# Mutating a nanobody against an ArsR-type protein

The target is an HTH arsR-type domain-containing protein from Candidatus Moranbacteria.

Target sequence: MQMLKYLPMFTEQKLMEIKGKFAKNDNRTQLIFEALGDPGRFRIFKLLMDHHELCVTEVAFILDVTVSAVSQQMKILERVGLIERIKMGQMVCYEIKDTEEAKQMMRVLKVDTKVDINNQ

Starting nanobody, numbered sequentially along the chain: QVQLVESGGGLVQAGGSLRLSCVVSGSVFNVHYMGWYRQAPGKQRELVAAIRREDRLYYVDSVKGRFTISKDNAKKTVYLQMNSLKPEDTADYFCNLNIRRGGDYDVWGQGTQVTVSS

Here is the predicted structure of the unmutated complex.
Amino acid sequence: MQMLKYLPMFTEQKLMEIKGKFAKNDNRTQLIFEALGDPGRFRIFKLLMDHHELCVTEVAFILDVTVSAVSQQMKILERVGLIERIKMGQMVCYEIKDTEEAKQMMRVLKVDTKVDINNQ
Amino acid sequence: QVQLVESGGGLVQAGGSLRLSCVVSGSVFNVHYMGWYRQAPGKQRELVAAIRREDRLYYVDSVKGRFTISKDNAKKTVYLQMNSLKPEDTADYFCNLNIRRGGDYDVWGQGTQVTVSS
Repeated sequence: MQMLKYLPMFTEQKLMEIKGKFAKNDNRTQLIFEALGDPGRFRIFKLLMDHHELCVTEVAFILDVTVSAVSQQMKILERVGLIERIKMGQMVCYEIKDTEEAKQMMRVLKVDTKVDINNQ
Repeated sequence: QVQLVESGGGLVQAGGSLRLSCVVSGSVFNVHYMGWYRQAPGKQRELVAAIRREDRLYYVDSVKGRFTISKDNAKKTVYLQMNSLKPEDTADYFCNLNIRRGGDYDVWGQGTQVTVSS
């Protein structure tokens, strides 16, 4: 059977190159999607898209959740590089970080907000 | 370089008024907020009032209804109108500018003393 002759196969050297490059891939995008996969964090990020900067207490009021819960969720968003902390006296506030990753995520989420589930 | 120069402090009797001014010089970009802090002897510095992005205002509870923060962008000046002053308002008052520079970056003025006599 000559099918193996026509199958595109990488050489062992090429496969080792691919394996090495893949092992060095940063998984930052995957971590960002994991962070935004949580409903609470998703809503927090959407609020920041609309209002540019919000403090932990303001988000807690808007979303009707505890300050502690919001603070923990915002720290996760900060850790993955989507938002940046602003200390204002005793208040802790956040804004969306000025990075390409955060801008790309905002573009994706604006498309999602245009879907009207009541529209037939 | 950014510099902040406060003025308008002084001695006033309880119930009186003062207007603090803070002139901002130099090039300023990416301002998170501008505000006034105060520090009384033996106490920690506390935020008194701030103008946040989109001109949203903050006041510490002890000054609400008595103090008014405002700004004049043309003069690059931030004001703190202090009415119905109390001896508890006695402190060194500092103008503050918070800007983005890899996180929080605070610029401080030298301070102006406010003394409210009973």

All structures and outcomes here are computer predictions, with nothing measured in a laboratory.

1. N98R, in the nanobody's CDR3 loop, leaves predicted affinity about where it starts. Asn98 only grazes target Ile86 and Lys87, and the longer arginine does no more. Binder Asp104 stops packing against target Ile86, at no evident net cost. The starting design remains the current lead.

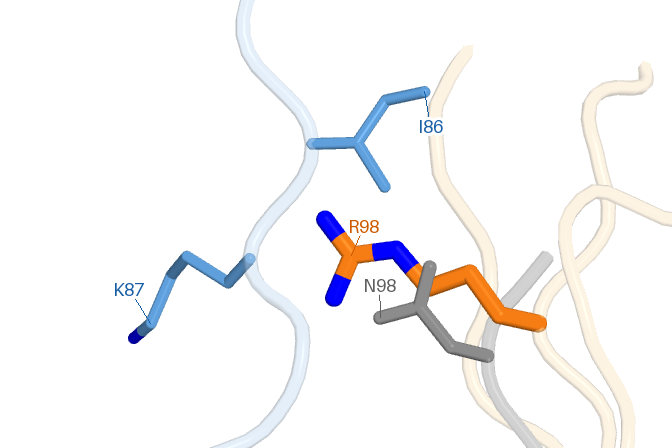
N98R beside target Ile86 and Lys87, with the old side chain in gray, the new one in orange and target residues in blue. These views use one predicted model apiece and draw its polar contacts as dashes; the description keeps to bonds found in a majority of the models.

2. G102A scores about level with the current lead and is set aside. The mutation adds a methyl group to CDR3 at a position where neither glycine nor alanine keeps a consistent contact with the target. Binder Asp104 again loses its packing against target Ile86, which suggests that this contact matters little.

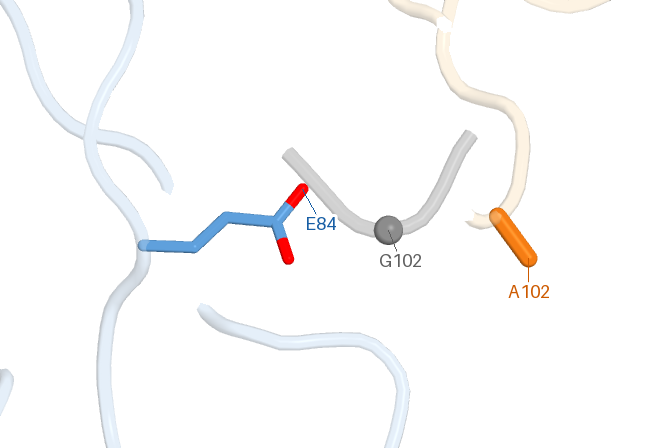
G102A shown with target Glu84.

3. R52N underperforms in silico. In the current lead, Arg52 of CDR2 forms salt bridges with target Glu53 and Glu58 and lies against target Met88. Asparagine is shorter and neutral, so it probably cannot replace these interactions, although the variant cannot be placed on the target reliably enough to tell.

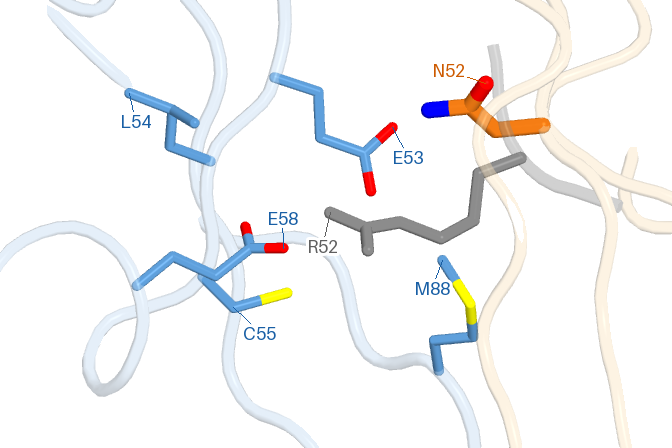
R52N with target Glu53, Leu54, Cys55, Glu58 and Met88.

4. With R100P, predicted affinity is essentially unchanged. Arg100 in CDR3 forms salt bridges with target Glu84 and Glu95, whereas proline simply rests against Glu84. Binder Arg53 gains packing with target Glu53, while binder His32 and Asp104 lose theirs with target Ile86. These contacts do not explain why giving up the salt bridges costs so little. The current lead keeps its arginine.

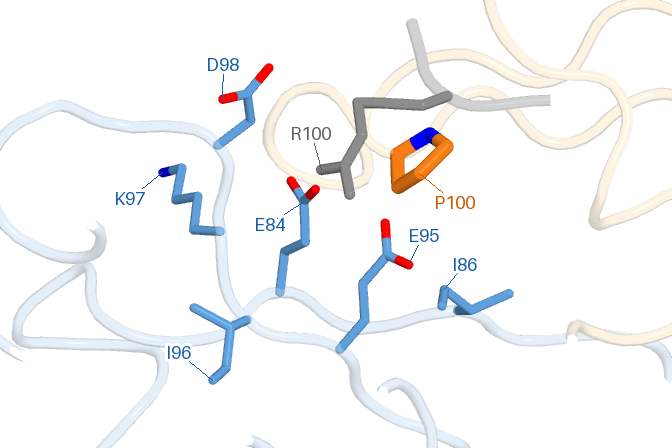
R100P with target residues including Glu84, Ile86 and Glu95.

5. R53G scores below the current lead. It deletes the CDR2 side chain that pairs with target Glu95, and the variant has no dependable modelled position on the target. Loss of that salt bridge is a plausible cause, and glycine may also loosen the loop.

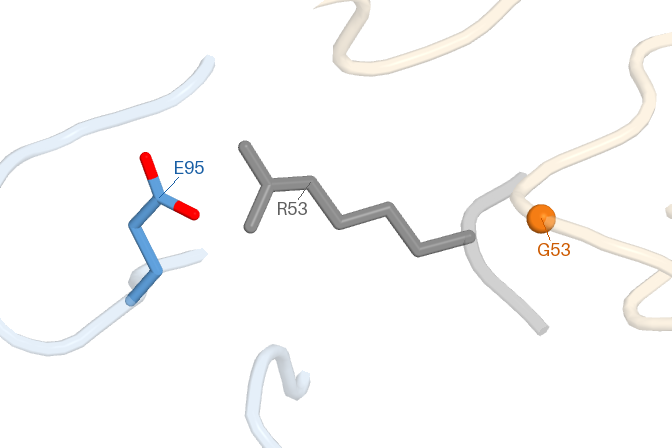
R53G near target Glu95, with the variant laid onto the earlier design's pose.

6. Y33H outperforms the current lead in silico and takes its place. Tyr33 in CDR1 packs against target Ile86 and Met88 and hydrogen-bonds to the backbone of target Lys87. The smaller histidine keeps only the Met88 contact, but gains appear around it: binder His32 hydrogen-bonds to target Glu53, binder Arg53 packs against the same glutamate, and binder Arg100 bonds to the backbone of target Arg85. A smaller ring may let all three loops settle more favorably, so a mutation is best judged across the whole interface.

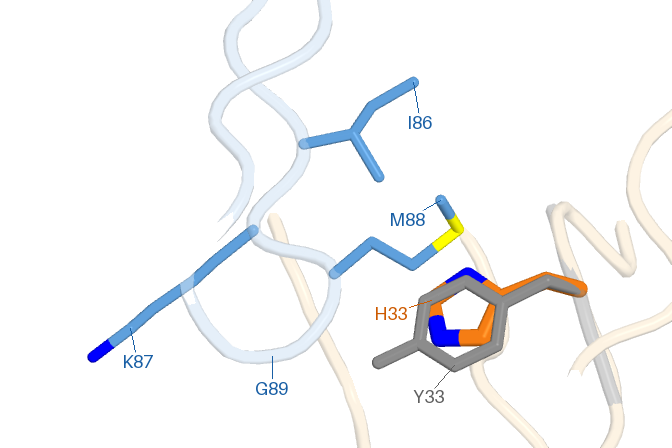
Y33H with target Ile86, Lys87, Met88 and Gly89.

7. Predicted affinity is far lower with A50R than for the new lead. Ala50 in CDR2 makes only glancing contact with target Met88, and the arginine variant yields no trustworthy arrangement of the complex. A long, charged side chain probably fits poorly beside this hydrophobic methionine.

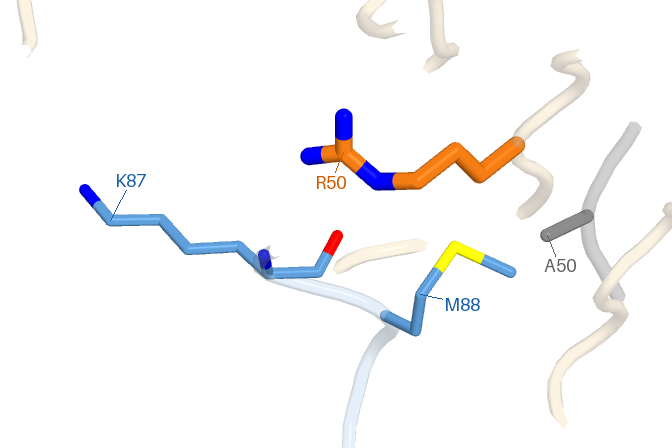
A50R with target Lys87 and Met88.

8. R52Y scores far below the current lead. Tyrosine could in principle cover target Met88 as binder Arg52 does, but it has no positive charge to offer target Glu53 and Glu58. The variant's placement is too uncertain to assign contacts. Taken with R52N, the result suggests that neither polarity nor bulk is enough here.

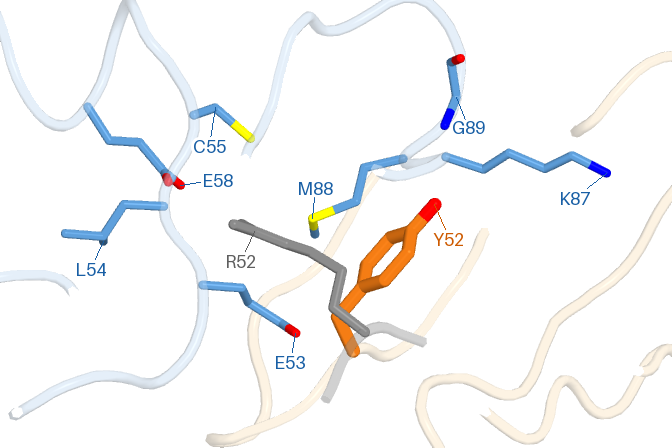
R52Y with target residues including Glu53, Glu58 and Met88.

9. E54R gives higher predicted affinity and joins Y33H in the current lead. At this CDR2 position, glutamate and arginine alike hydrogen-bond to target His52 and pack against it. The visible gain lies nearby, where binder Arg56 adds a salt bridge to target Glu58. The mutation may adjust how the loop presents its neighboring side chains, though the contacts do not establish the cause.

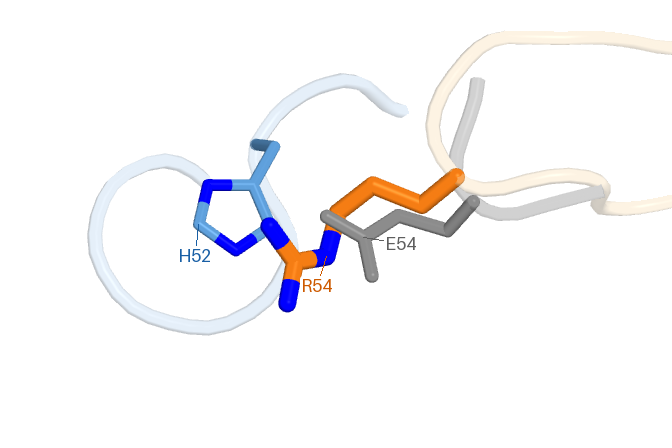
E54R beside target His52.

10. D104S makes no appreciable difference in silico and is not carried forward. Asp104 in CDR3 hydrogen-bonds to the backbone of target Lys87, while the shorter serine has no lasting contact with the target. That bond appears dispensable, perhaps because water can satisfy the same groups about as well.

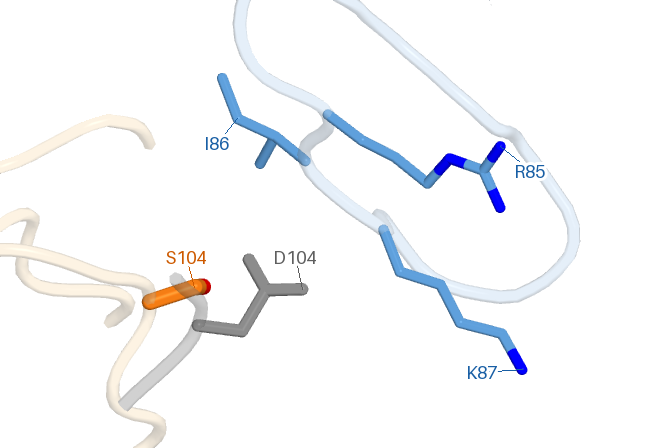
D104S with target Arg85, Ile86 and Lys87.

11. Y105L underperforms the current lead in silico. Neither tyrosine nor leucine at this CDR3 position consistently touches the target, yet contacts disappear elsewhere. Binder His32 loses its hydrogen bond to target Glu53, binder Arg56 its salt bridge to target Glu58, and binder Arg100 its bond to the backbone of target Arg85. The aromatic ring may support the loop conformation on which these interactions depend.

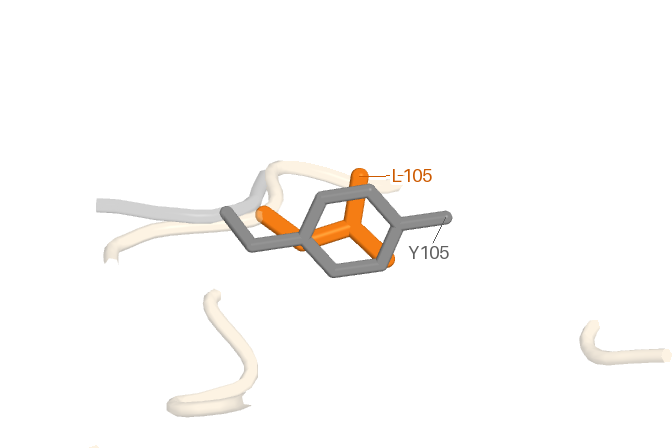
Y105L, with no target residue close enough to be drawn.

12. For R100H, predicted affinity is lower. In the current lead, Arg100 forms a salt bridge with target Glu84, hydrogen-bonds to the backbone of target Arg85 and lies against target Ile86. Histidine hydrogen-bonds to Glu84 and packs against it and Ile86, but lacks the salt bridge and backbone bond. The earlier tolerance of proline comes from a design without that backbone bond, so arginine may matter more in the present setting.

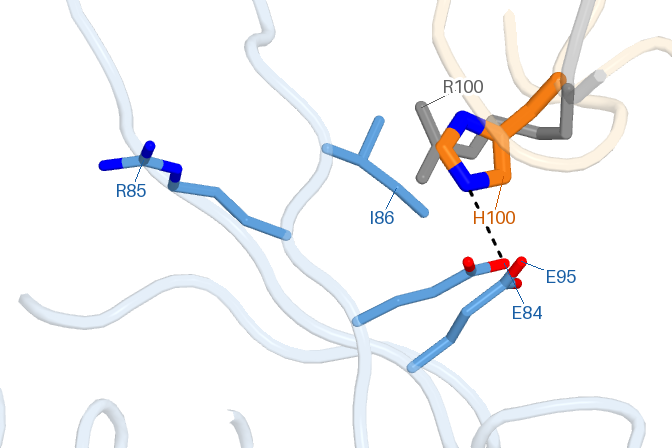
R100H with target Glu84, Arg85, Ile86 and Glu95.

13. The A50F variant scores below the current lead. Phenylalanine packs against target Met88, which alanine scarcely reaches, but binder Tyr58 loses a hydrogen bond to target Gln90. The ring may buy its hydrophobic contact by disturbing the surrounding fit. With both arginine and phenylalanine scoring lower, binder position 50 seems to have little room to spare.

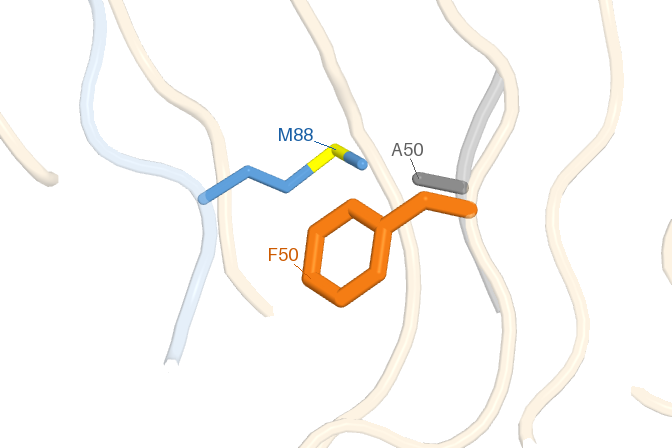
A50F beside target Met88.

14. H32D underperforms in silico by a wide margin. His32 in CDR1 hydrogen-bonds to target Glu53 and packs against it and target Ile86. Aspartate gives up these contacts and brings a negative charge close to target Glu95, where repulsion is likely. The disturbance reaches CDR3, as binder Arg100 and Asp104 lose their hydrogen bonds to the backbone of target Arg85 and Lys87, respectively.

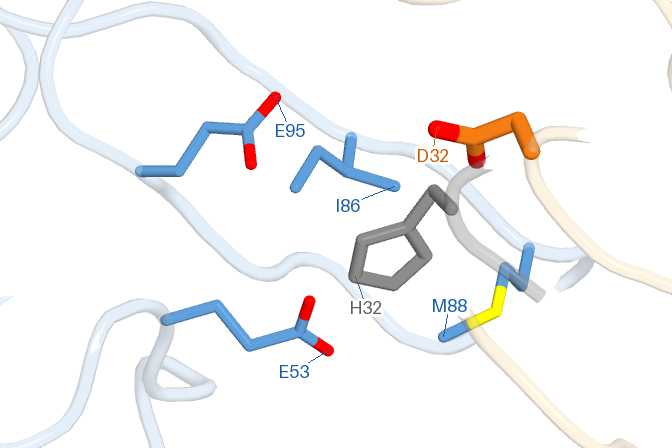
H32D with target Glu53, Ile86, Met88 and Glu95.

15. Predicted affinity is much lower with R52T. Threonine hydrogen-bonds to target Glu53 and rests against it, but cannot reproduce arginine's salt bridges to target Glu53 and Glu58. Binder residues 52 and 58 both lose their packing with target Met88, although binder Ala50 gains some, and binder Arg54 loses its hydrogen bond to target His52. All three replacements of Arg52 point to a need for reach combined with positive charge.

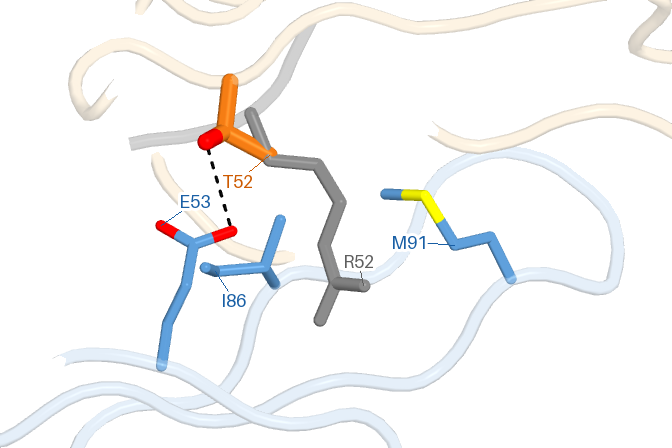
R52T with target Glu53, Ile86 and Met91, the old binder laid onto the new pose.

16. R54D scores on a par with the current lead, which retains Arg54. Aspartate preserves the hydrogen bond and packing with target His52, while binder Arg56 loses its salt bridge to target Glu58. This tempers the reading of E54R: if an acidic residue does about as well without that bridge, neither positive charge nor the bridge readily accounts for the earlier gain. The contacts leave the difference between aspartate and glutamate unexplained.

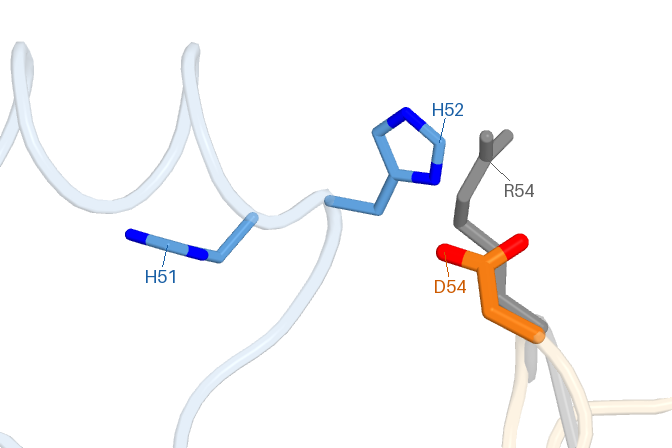
R54D with target His51 and His52.

17. R100L lowers predicted affinity. Leucine keeps the hydrophobic contact with target Ile86 but has no polar group for target Glu84 or the backbone of target Arg85. Binder Asp104 gains packing against Ile86, and binder Tyr58 loses its hydrogen bond to target Gln90. In this lead, packing seems to supply only part of arginine's contribution.

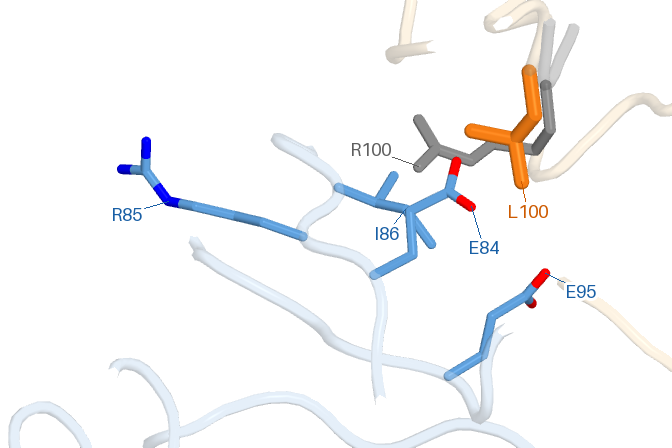
R100L with target Glu84, Arg85, Ile86 and Glu95.

18. R100T falls far below the current lead in silico. The short, branched threonine sustains none of arginine's contacts with target Glu84, Arg85 and Ile86. Histidine and leucine both still reach Ile86, which may be why they cost less in the same background.

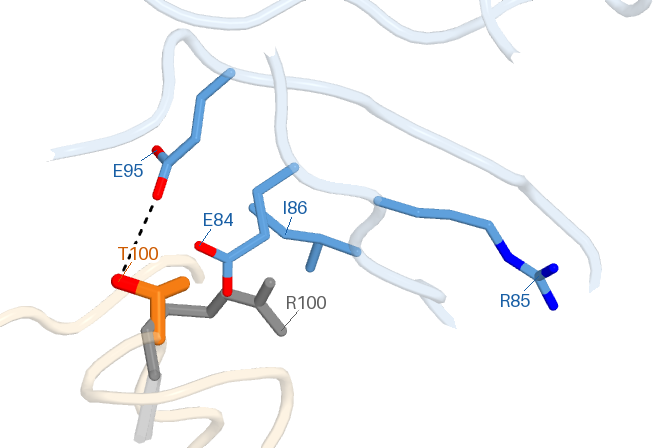
R100T with target Glu84, Arg85, Ile86 and Glu95.

19. R53N scores below the current lead. Binder Arg53 lies along target Glu53 and forms a salt bridge with target Glu95, whereas asparagine merely brushes these residues and target His52. Hydrogen bonds also vanish between binder His32 and target Glu53, binder Tyr58 and target Gln90, and binder Arg100 and the backbone of target Arg85. As with R53G, the likely loss is a long, charged anchor.

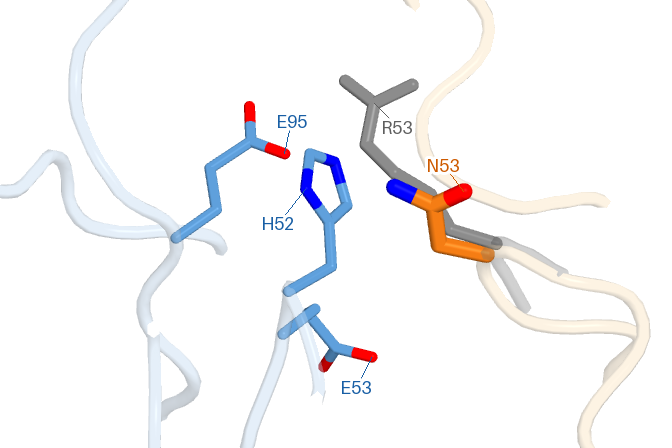
R53N with target His52, Glu53 and Glu95.

The best design overall is Y33H/E54R. Its predicted affinity is far higher than that of the starting nanobody, and its interface is modelled with moderate confidence.

Final sequence: QVQLVESGGGLVQAGGSLRLSCVVSGSVFNVHHMGWYRQAPGKQRELVAAIRRRDRLYYVDSVKGRFTISKDNAKKTVYLQMNSLKPEDTADYFCNLNIRRGGDYDVWGQGTQVTVSS

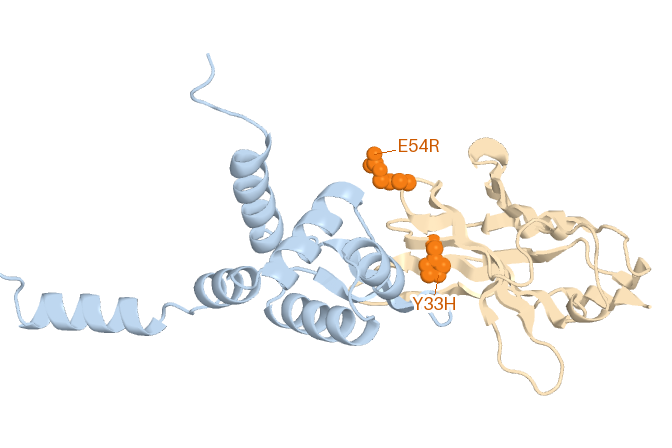
The whole final complex, with the target in pale blue, the binder in pale orange and the side chains changed by Y33H/E54R as orange spheres.

Against this target, the predictions favor long, positive side chains directed at its Glu53, Glu58, Glu84 and Glu95. Binder Arg52 spans target Glu53 and Glu58, and binder Arg53 reaches target Glu95. Binder Arg100 engages the target strand from Glu84 to Ile86, and every replacement in the improved design scores lower, although proline is tolerated in the starting one. Binder Arg56 also pairs with the glutamates, but its importance is untested.

Around target Ile86 and Met88, the predictions favor modest size in the binder: histidine at 32, histidine over tyrosine at 33, and alanine at 50. Binder Tyr37, Leu47 and Tyr58, none of them mutated, cover the target stretch from Met88 to Met91. Binder Tyr105 appears worth keeping for indirect support. Binder position 54 does about equally well with arginine or aspartate, and positions 98, 102 and 104 each tolerate the one mutation tried.

The changes to avoid, by these predictions, are a negative charge at binder position 32, bulk at 50, and exchanging the arginines at 52, 53 or 100 of the final design for uncharged side chains.